The target is a CdiI immunity protein domain-containing protein from Nocardioides, or possibly one domain of it. The binder, a 125-residue nanobody, addresses a site made of helices and adjoining loops.

Target sequence: MTAASEAEWPALWHLMGAYLHQDFDAFGTIDENIDLFVVDSPDLAPALPSEIDRALRALPTEAALEAFVDDLGCQVRAPDNLTYREWLTRIADRVRAATA

Starting nanobody: QVQLVESGGGLVQAGGSLRLSCAASGRTSSIIVMGWFRQAPGKEREFVAAISWSGRLTYYADSVKGRFTISRDNAKNTVYLQMNSLKPEDTAVYYCAAYDPARGPGGGFDPYIYWGQGTQVTVSS

Modelled complex:
């Protein structure tokens, strides 16, 4: 596992690199930016929960998850009250609900 | 690049209305959201409202919810801010902004925010 790439992680690559950027945080909350990803990327968004599930199985530690998320190009950190595992799980659940 | 041109600012009495426009031109195809920010003298710039490029999602700062409406005209690449029930505390320079996630040379994203020049809104008591 383990280098982040667009070919292996297309939905996560787009979400993290384009929508979870520090400058984009000024335009809305993290949740609003995830919702934008779903609306803008109907061909990628349905695969995102499965990609997250796969990453969570492959990366057992918080340090590995943080490094992976950084490698995807994400410029925001998990919220202070959440681990990266918890944060990624919430993202998957939100997108799963929005694409069901 | 992208050029953003704001219009519609001016002087209005409290309780009045004003409509701001922001026309986008140039290479706009990768923009995913446009919006409005404002800055009053001596204060930090603050978010006001944003609309996705598709027009399907809108976001508002709490201070303007119910009073301001953001919209867009797809045919003109123009975003509007309808400002109703204006208060003196809405006085500020209003800036249009557009977010472009832009691809960098390595295939990742190298995002950029384009800004307009600003338009003054003054609400008198």

The site mixes aromatic residues (Trp13, Tyr19, Phe24, Phe27) and aliphatic ones (Ala18, Leu36, Val39) with acidic ones (Glu6, Asp23, Glu32, Asp35, Asp40). Numbering is sequential along each chain rather than following an antibody scheme, and all mutations are in the binder. Every structure and binding outcome here is computed, not measured.

## Mutant 1

How should Tyr99→Met rank against the starting design in binding the target?

Prediction: Below it.

In CDR3, Tyr99 hydrogen-bonds to the backbone of target Ala18 and rests against target Asp23, Phe24 and Phe27. Methionine lacks both ring and hydroxyl, which may matter here, but the mutant cannot be placed reliably on the target. The mutation is dropped.

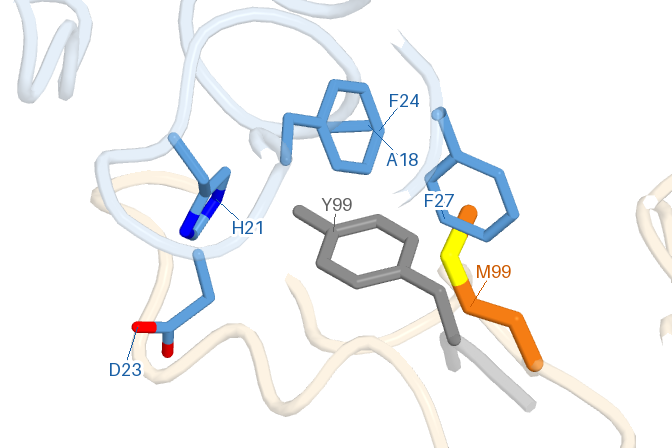
Tyr99→Met near target Ala18, Phe24 and Phe27, with the old side chain gray, the new one orange and target residues blue. Dashes in these pictures mark polar contacts in a single prediction; the description keeps to bonds found in a majority of the models.

## Mutant 2

Does Gly35→Ile + Gly108→Ser compromise recognition of the target?

Prediction: Yes, recognition suffers.

Gly35 in CDR1 grazes target Phe27, and Gly108 in CDR3 grazes target Trp13. No dependable binding arrangement emerges for the mutant. Either new side chain might crowd its surroundings, and neither is kept.

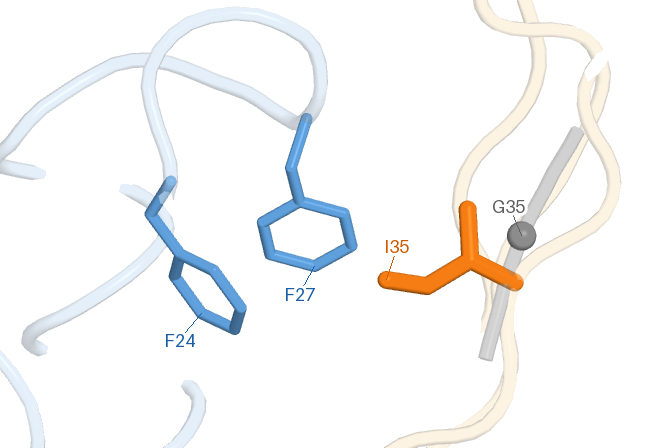
Gly35→Ile near target Phe24 and Phe27.

## Mutant 3

Would Met34→Val + Tyr59→Lys + Tyr112→Lys help or hurt the interaction?

Prediction: Help.

In CDR2, Tyr59 hydrogen-bonds to the backbone of target Glu32. Lys59 instead forms a salt bridge with that residue's side chain and also touches target Gly28. Position 34 still only brushes target Phe27, and position 112 has no lasting contact. Charge pairing is a plausible explanation, though it is not isolated. All three mutations carry forward.

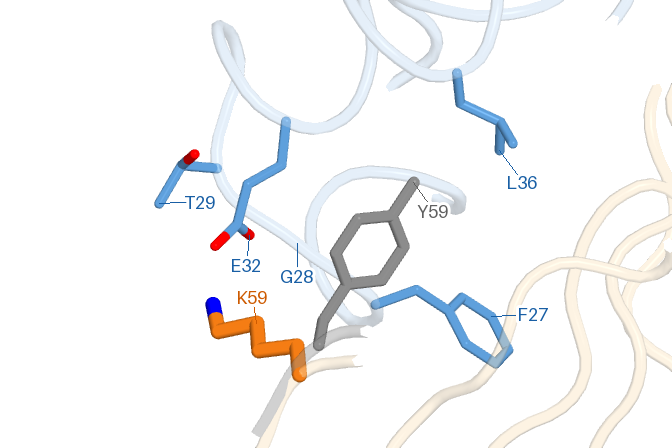
Tyr59→Lys near target Gly28 and Glu32.

## Mutant 4

Is Gly35→Val a downgrade from the best design so far?

Prediction: Yes, a downgrade.

Valine makes fuller contact with target Phe27, but binder Tyr99 loses touch with target Asp23. Together with the isoleucine mutant, this suggests there is little room for a branched side chain here. Gly35 stays.

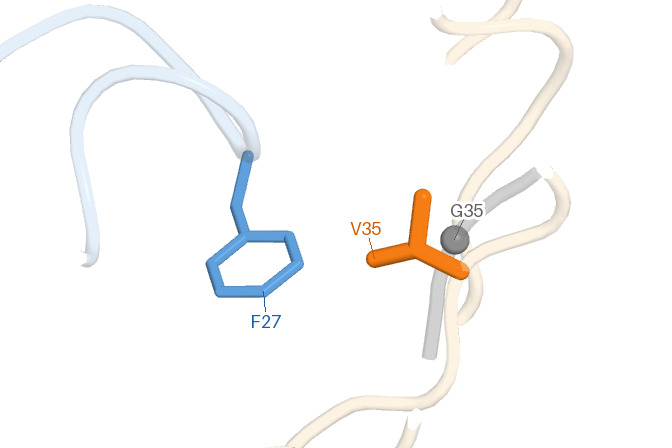
Gly35→Val beside target Phe27.

## Mutant 5

With Leu57→Met + Gly108→Asn, how would the binder fare against the target?

Prediction: Likely better than the best design so far.

Flexible Met57 in CDR2 covers the same target residues as leucine: Asp35, Leu36 and Val39. Asn108 settles against target Trp13, which glycine only skimmed, while binder Lys59 leaves target Gly28. Either mutation could be improving the fit, and both are kept.

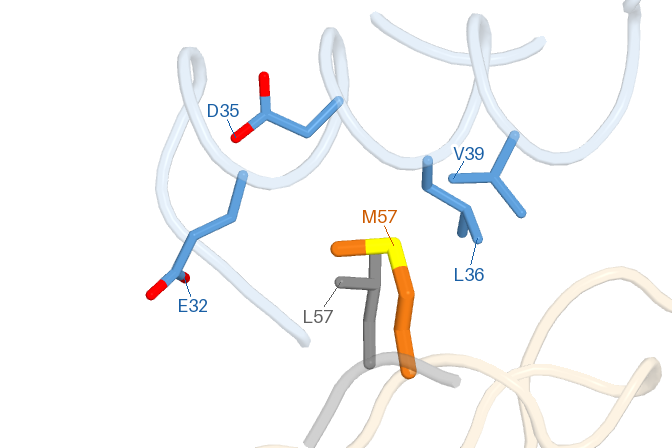
Leu57→Met near target Asp35, Leu36 and Val39.

## Mutant 6

Where should Arg56→Gln + Tyr99→Met + Pro101→Val rank relative to the best design so far?

Prediction: Above it.

Gln56 retains arginine's contact with target Val39. Met99 gives up tyrosine's hydrogen bond and its contact with target Asp23, but still lies against target Phe24 and Phe27. Val101 adds target Phe24 to proline's contact with Ala18. Binder Ile32 and Val33 shift from target Phe24 to Leu36, and binder Pro111 reaches target Ala18.

Met99 fared worse alone in the starting design, so its effect seems to depend on context, perhaps on Val101 sharing this hydrophobic patch. All three mutations carry forward.

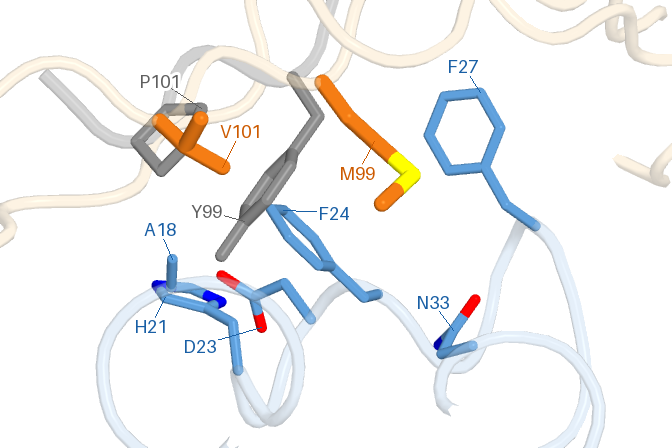
Tyr99→Met and Pro101→Val near target Ala18, Phe24 and Phe27.

## Mutant 7

Does Ser52→Val + Lys59→Tyr + Ala98→Thr impair recognition of the target?

Prediction: Yes, severely.

Val52 gains packing against target Leu36 and Val39, but Tyr59 holds no stable contact, so the salt bridge to target Glu32 disappears. Position 98 stays marginal. Binder Phe47, Gln56 and Met57 lose target Phe27, Val39 and Asp35, respectively. These losses probably outweigh the gain, and the set is discarded.

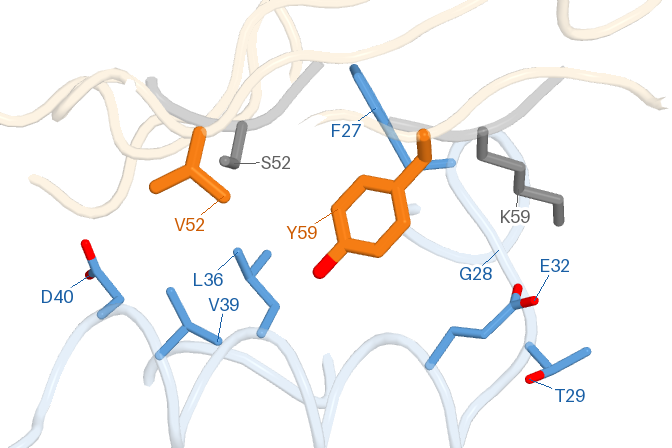
Lys59→Tyr and Ser52→Val near target Glu32, Leu36 and Val39.

## Mutant 8

Would Lys59→Trp + Phe109→Tyr strengthen or weaken the interaction?

Prediction: Weaken it.

Trp59 spreads over target Phe27, Glu32 and Leu36 and hydrogen-bonds to the Phe27 backbone, but cannot form a salt bridge. Tyr109 keeps phenylalanine's packing and adds a hydrogen bond to target His14.

Binder Met57 and Met99 gain contacts, but Val101 loses target Phe24, and Pro111 loses target Ala18 and its backbone hydrogen bond to His21. The new bonds apparently do not repay the lost charge pair and CDR3 contacts. Neither mutation is kept.

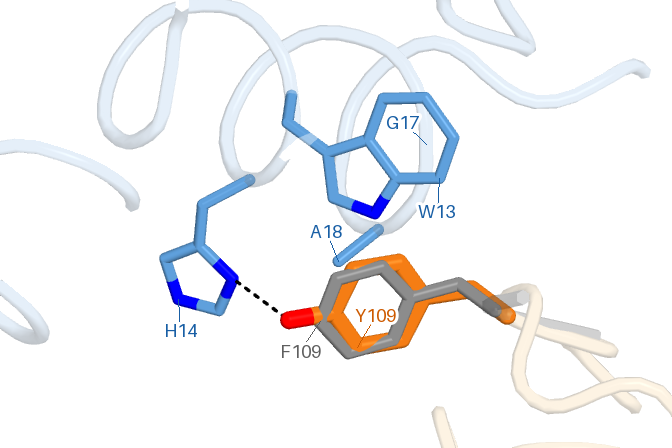
Phe109→Tyr near target Trp13, His14, Gly17 and Ala18.

## Mutant 9

Should Lys59→Tyr + Met99→Leu + Lys112→Glu count as a step down from the best design so far?

Prediction: Yes, a large one.

Tyr59 touches target Glu32 without a salt bridge, and Glu112 puts negative charge near target Asp23. Both changes may suit this acidic surface poorly. Leu99 keeps methionine's partners, but binder Ile32 returns from target Leu36 to Phe24, while Val33 loses target Leu36 and Val101 loses target Phe24. All three are dropped.

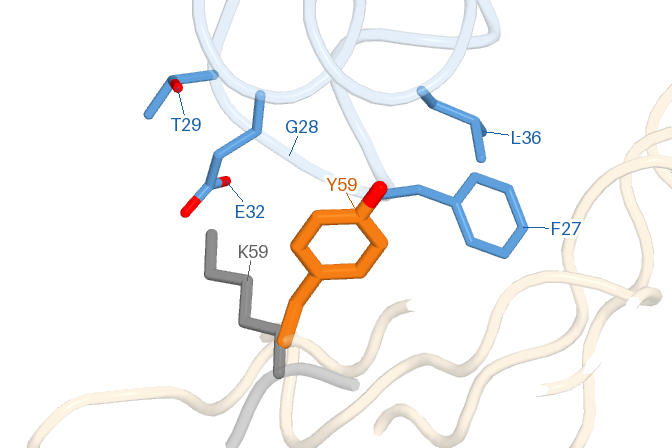
Lys59→Tyr near target Glu32.

## Mutant 10

Were the binder to carry Ile32→Phe + Ala50→Tyr + Ala98→Thr, how would it fare?

Prediction: Likely worse than the best design so far.

Phe32 in CDR1 keeps target Tyr19 but loses Leu36. Tyr50 presses on target Phe27 while binder framework residue Phe47 loses it, suggesting that one ring displaces the other. Thr98, like alanine, hardly reaches the target. None is retained.

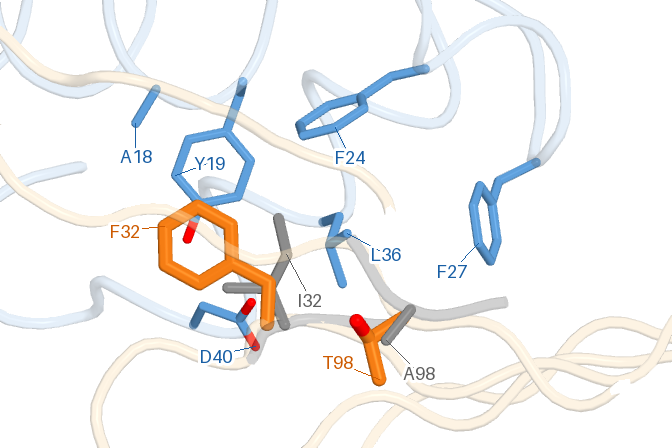
Ile32→Phe and Ala98→Thr with target Tyr19, Phe27 and Leu36.

## Mutant 11

How should Ser52→Gln + Ser54→Phe + Arg103→Gly rank against the best design so far?

Prediction: Far below it.

Gln52 gains contact with target Leu36 and a hydrogen bond to Asp40, while Phe54 finds no steady partner. Gly103 removes CDR3's salt bridge to target Glu6. Binder Gln56, Met57 and Pro111 also lose contacts. The missing charge pair and a disturbed CDR2 are both possible causes, and the set is dropped.

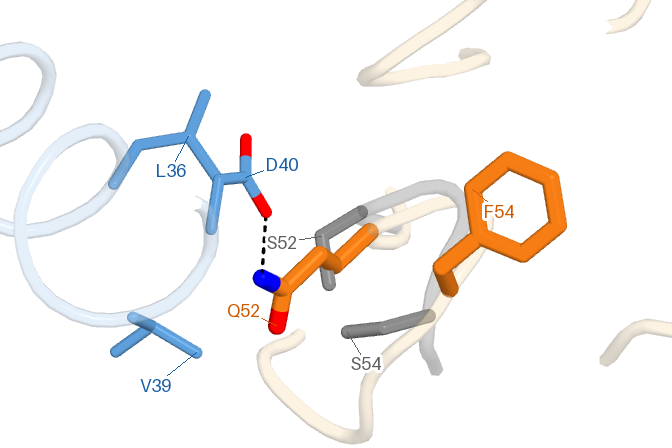
Ser52→Gln and Ser54→Phe near target Leu36, Val39 and Asp40.

## Mutant 12

Does Met99→Trp compromise recognition of the target?

Prediction: Yes, it does.

Tryptophan keeps target Phe24 and reaches Tyr19 and His21, but abandons Phe27. Binder Ile32, Phe47 and Val101 lose target Leu36, Phe27 and Phe24, respectively. The double ring seems too bulky for the surrounding packing, so Met99 stays.

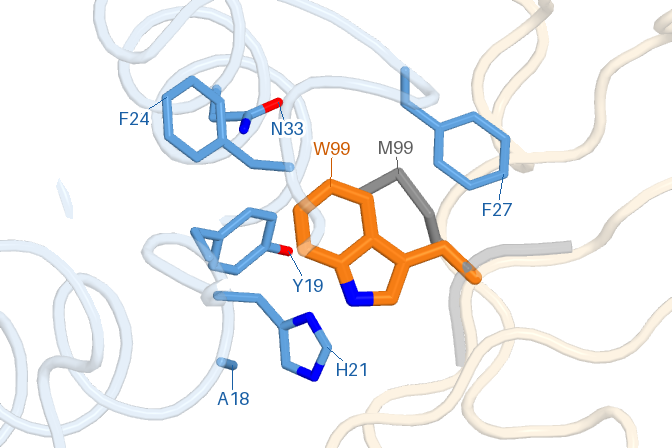
Met99→Trp among target Tyr19, His21, Phe24 and Phe27.

## Mutant 13

Would Val33→Met help or hurt the interaction?

Prediction: Help.

In CDR1, Met33 touches target Phe27 and Leu36, just as valine does, and binder Ala97 now also meets target Phe27. The longer, flexible side chain probably fills this hydrophobic space more snugly. Met33 carries forward.

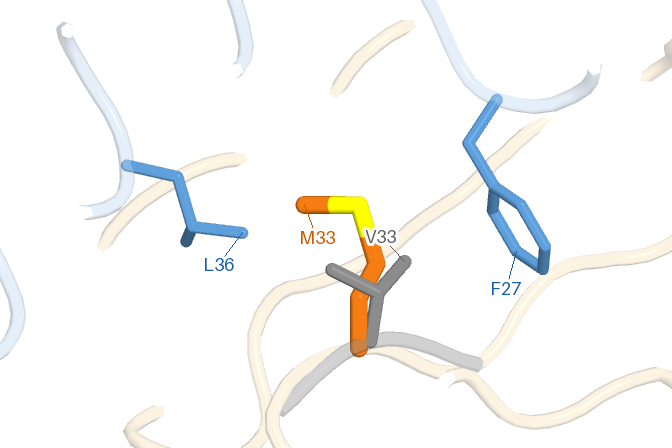
Val33→Met near target Phe27 and Leu36.

## Mutant 14

Is Ala98→Val a downgrade from the best design so far?

Prediction: No, essentially a lateral move.

Both residues only graze target Phe27, so the added hydrophobic bulk appears to go unused. Ala98 stays.

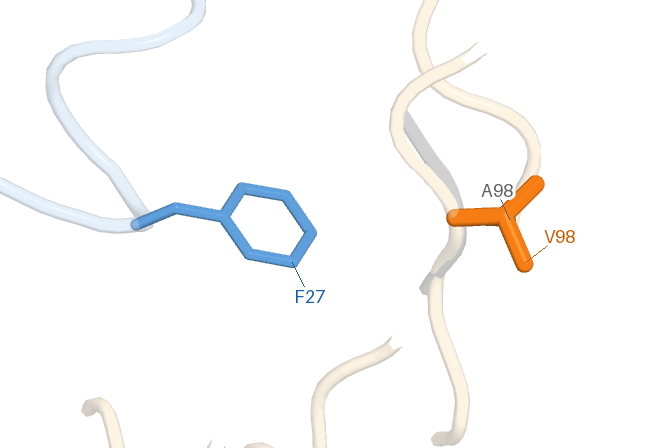
Ala98→Val near target Phe27.

## Mutant 15

With Gly35→Ile + Ser52→Val + Lys59→Gln, how would the binder fare?

Prediction: Likely much worse than the best design so far.

Neutral glutamine replaces a lysine that pairs with target Glu32 and hydrogen-bonds to the target's Phe27 backbone. Ile35 and Val52 add branched bulk near target Phe27 and Leu36. Crowding and charge loss may both contribute, but the modelled complex is too uncertain to show new contacts. None is kept.

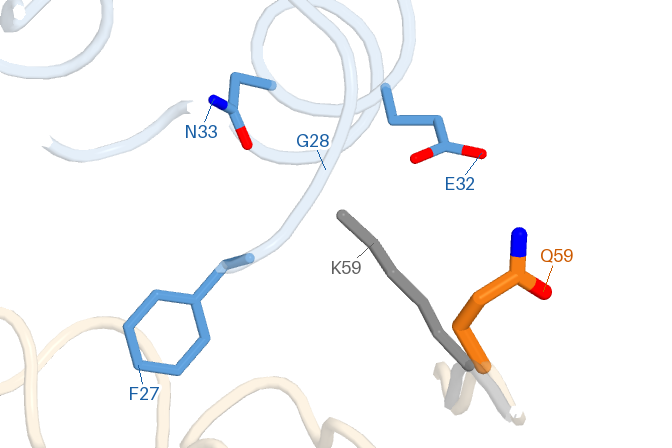
Lys59→Gln near target Phe27 and Glu32, with the mutant laid onto the earlier design's pose.

## Mutant 16

Where should Ser54→Asn rank relative to the best design so far?

Prediction: Level with it.

Either small polar residue just skims target Val39 and Asp40, suggesting that this edge of CDR2 contributes little. Ser54 stays.

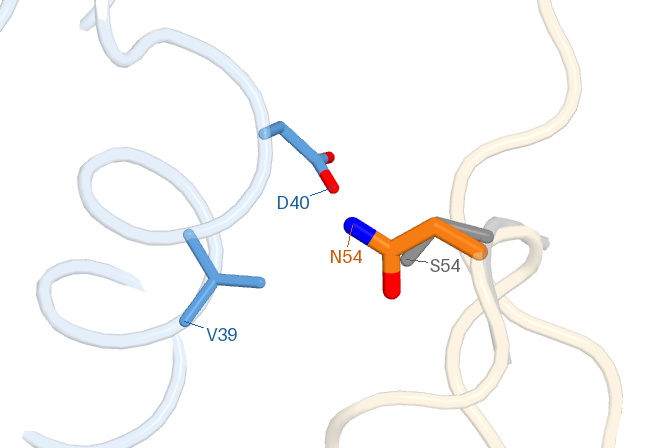
Ser54→Asn near target Val39 and Asp40.

## Mutant 17

Does Ser54→Asn + Met57→Leu + Asn108→Gly impair recognition of the target?

Prediction: No, recognition is about the same.

Asn54 hydrogen-bonds to the backbone of target Val39. Leu57 keeps target Leu36 and trades Asp35 for Val39, which binder Gln56 loses. Position 108 only brushes target Trp13 either way. The exchanges may cancel out, and they are not adopted.

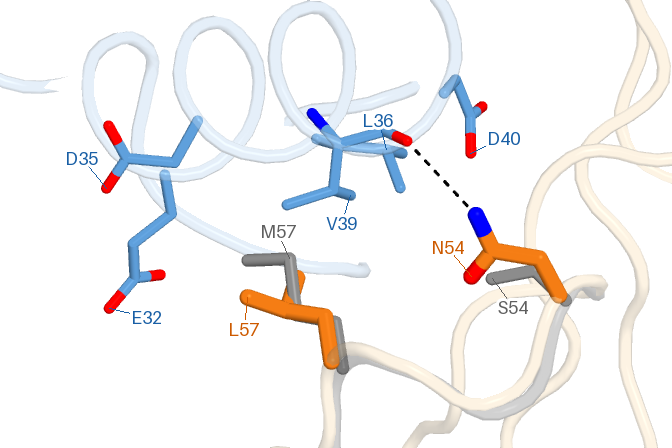
Met57→Leu and Ser54→Asn near target Asp35, Leu36 and Val39.

## Mutant 18

Would Ser54→Asn + Asn108→Gly help or hurt the interaction?

Prediction: Neither, really.

Both positions remain at the margins, with position 54 near target Val39 and Asp40 and position 108 near target Trp13. Binder Lys59 loses its packing against target Glu32 but keeps the salt bridge, which may matter more. The pair is not adopted.

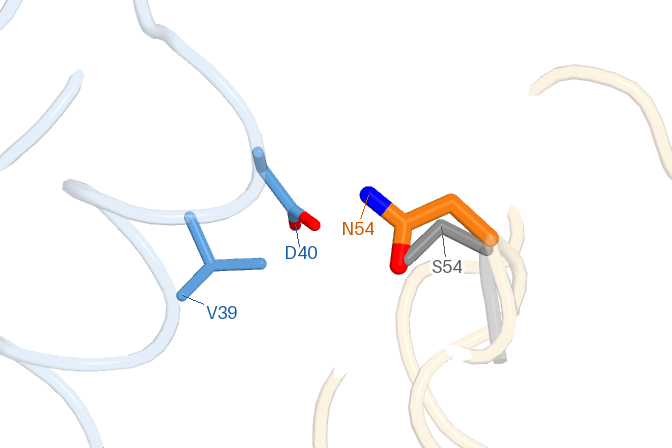
Ser54→Asn beside target Val39 and Asp40.

## Mutant 19

Should Asn108→Gly count as a step down from the best design so far?

Prediction: No, more a step sideways.

Asparagine's faint contact with target Trp13 vanishes at no evident cost. This might point to Met57 as the source of mutant 5's gain, but mutant 17 reverses both mutations, alongside Asn54, and also ranks level. The contacts leave that gain unexplained. Asn108 stays.

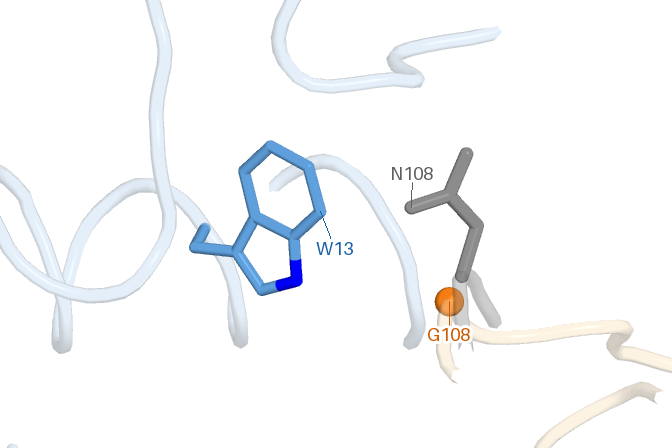
Asn108→Gly near target Trp13.

## The overall best design

Mutant 13 is the best overall, with a confidently modelled interface and far better predicted binding than the start. It carries Val33→Met + Met34→Val + Arg56→Gln + Leu57→Met + Tyr59→Lys + Tyr99→Met + Pro101→Val + Gly108→Asn + Tyr112→Lys.

Final sequence: QVQLVESGGGLVQAGGSLRLSCAASGRTSSIIMVGWFRQAPGKEREFVAAISWSGQMTKYADSVKGRFTISRDNAKNTVYLQMNSLKPEDTAVYYCAAMDVARGPGGNFDPKIYWGQGTQVTVSS

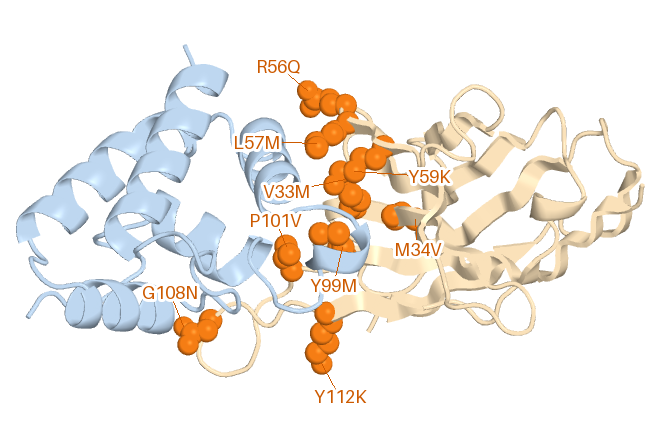
The whole final complex, with the target pale blue, the binder pale orange and side chains that differ from the start as orange spheres.

## What this target wants

The predictions favor closely fitted hydrophobic side chains around target Phe24, Phe27 and Leu36. Binder Met33, Phe37, Phe47, Ala50, Ala97, Met99 and Ile113 surround target Phe27. Binder Val101 and Pro111 cover target Ala18 and Phe24, Ile32 and Met57 meet target Leu36, and Phe109 lies along the target helix from Trp13 to Ala18. Only Met33 shows a predicted gain on its own, and Met99 succeeds only alongside other mutations.

They also favor positive charge at binder Lys59 and Arg103, facing target Glu32 and Glu6. Every mutant that removes either charge ranks lower, although each carries other mutations too. Binder positions 54, 98 and 108 tolerate modest substitutions with no predicted gain.

The predictions argue against branched side chains at binder position 35 and tryptophan at 99. Less certainly, they disfavor aromatic rings at 32, 50 and 54, enlarging Ser52, and an acid at 112. On this target, a new contact often comes at the expense of packing nearby.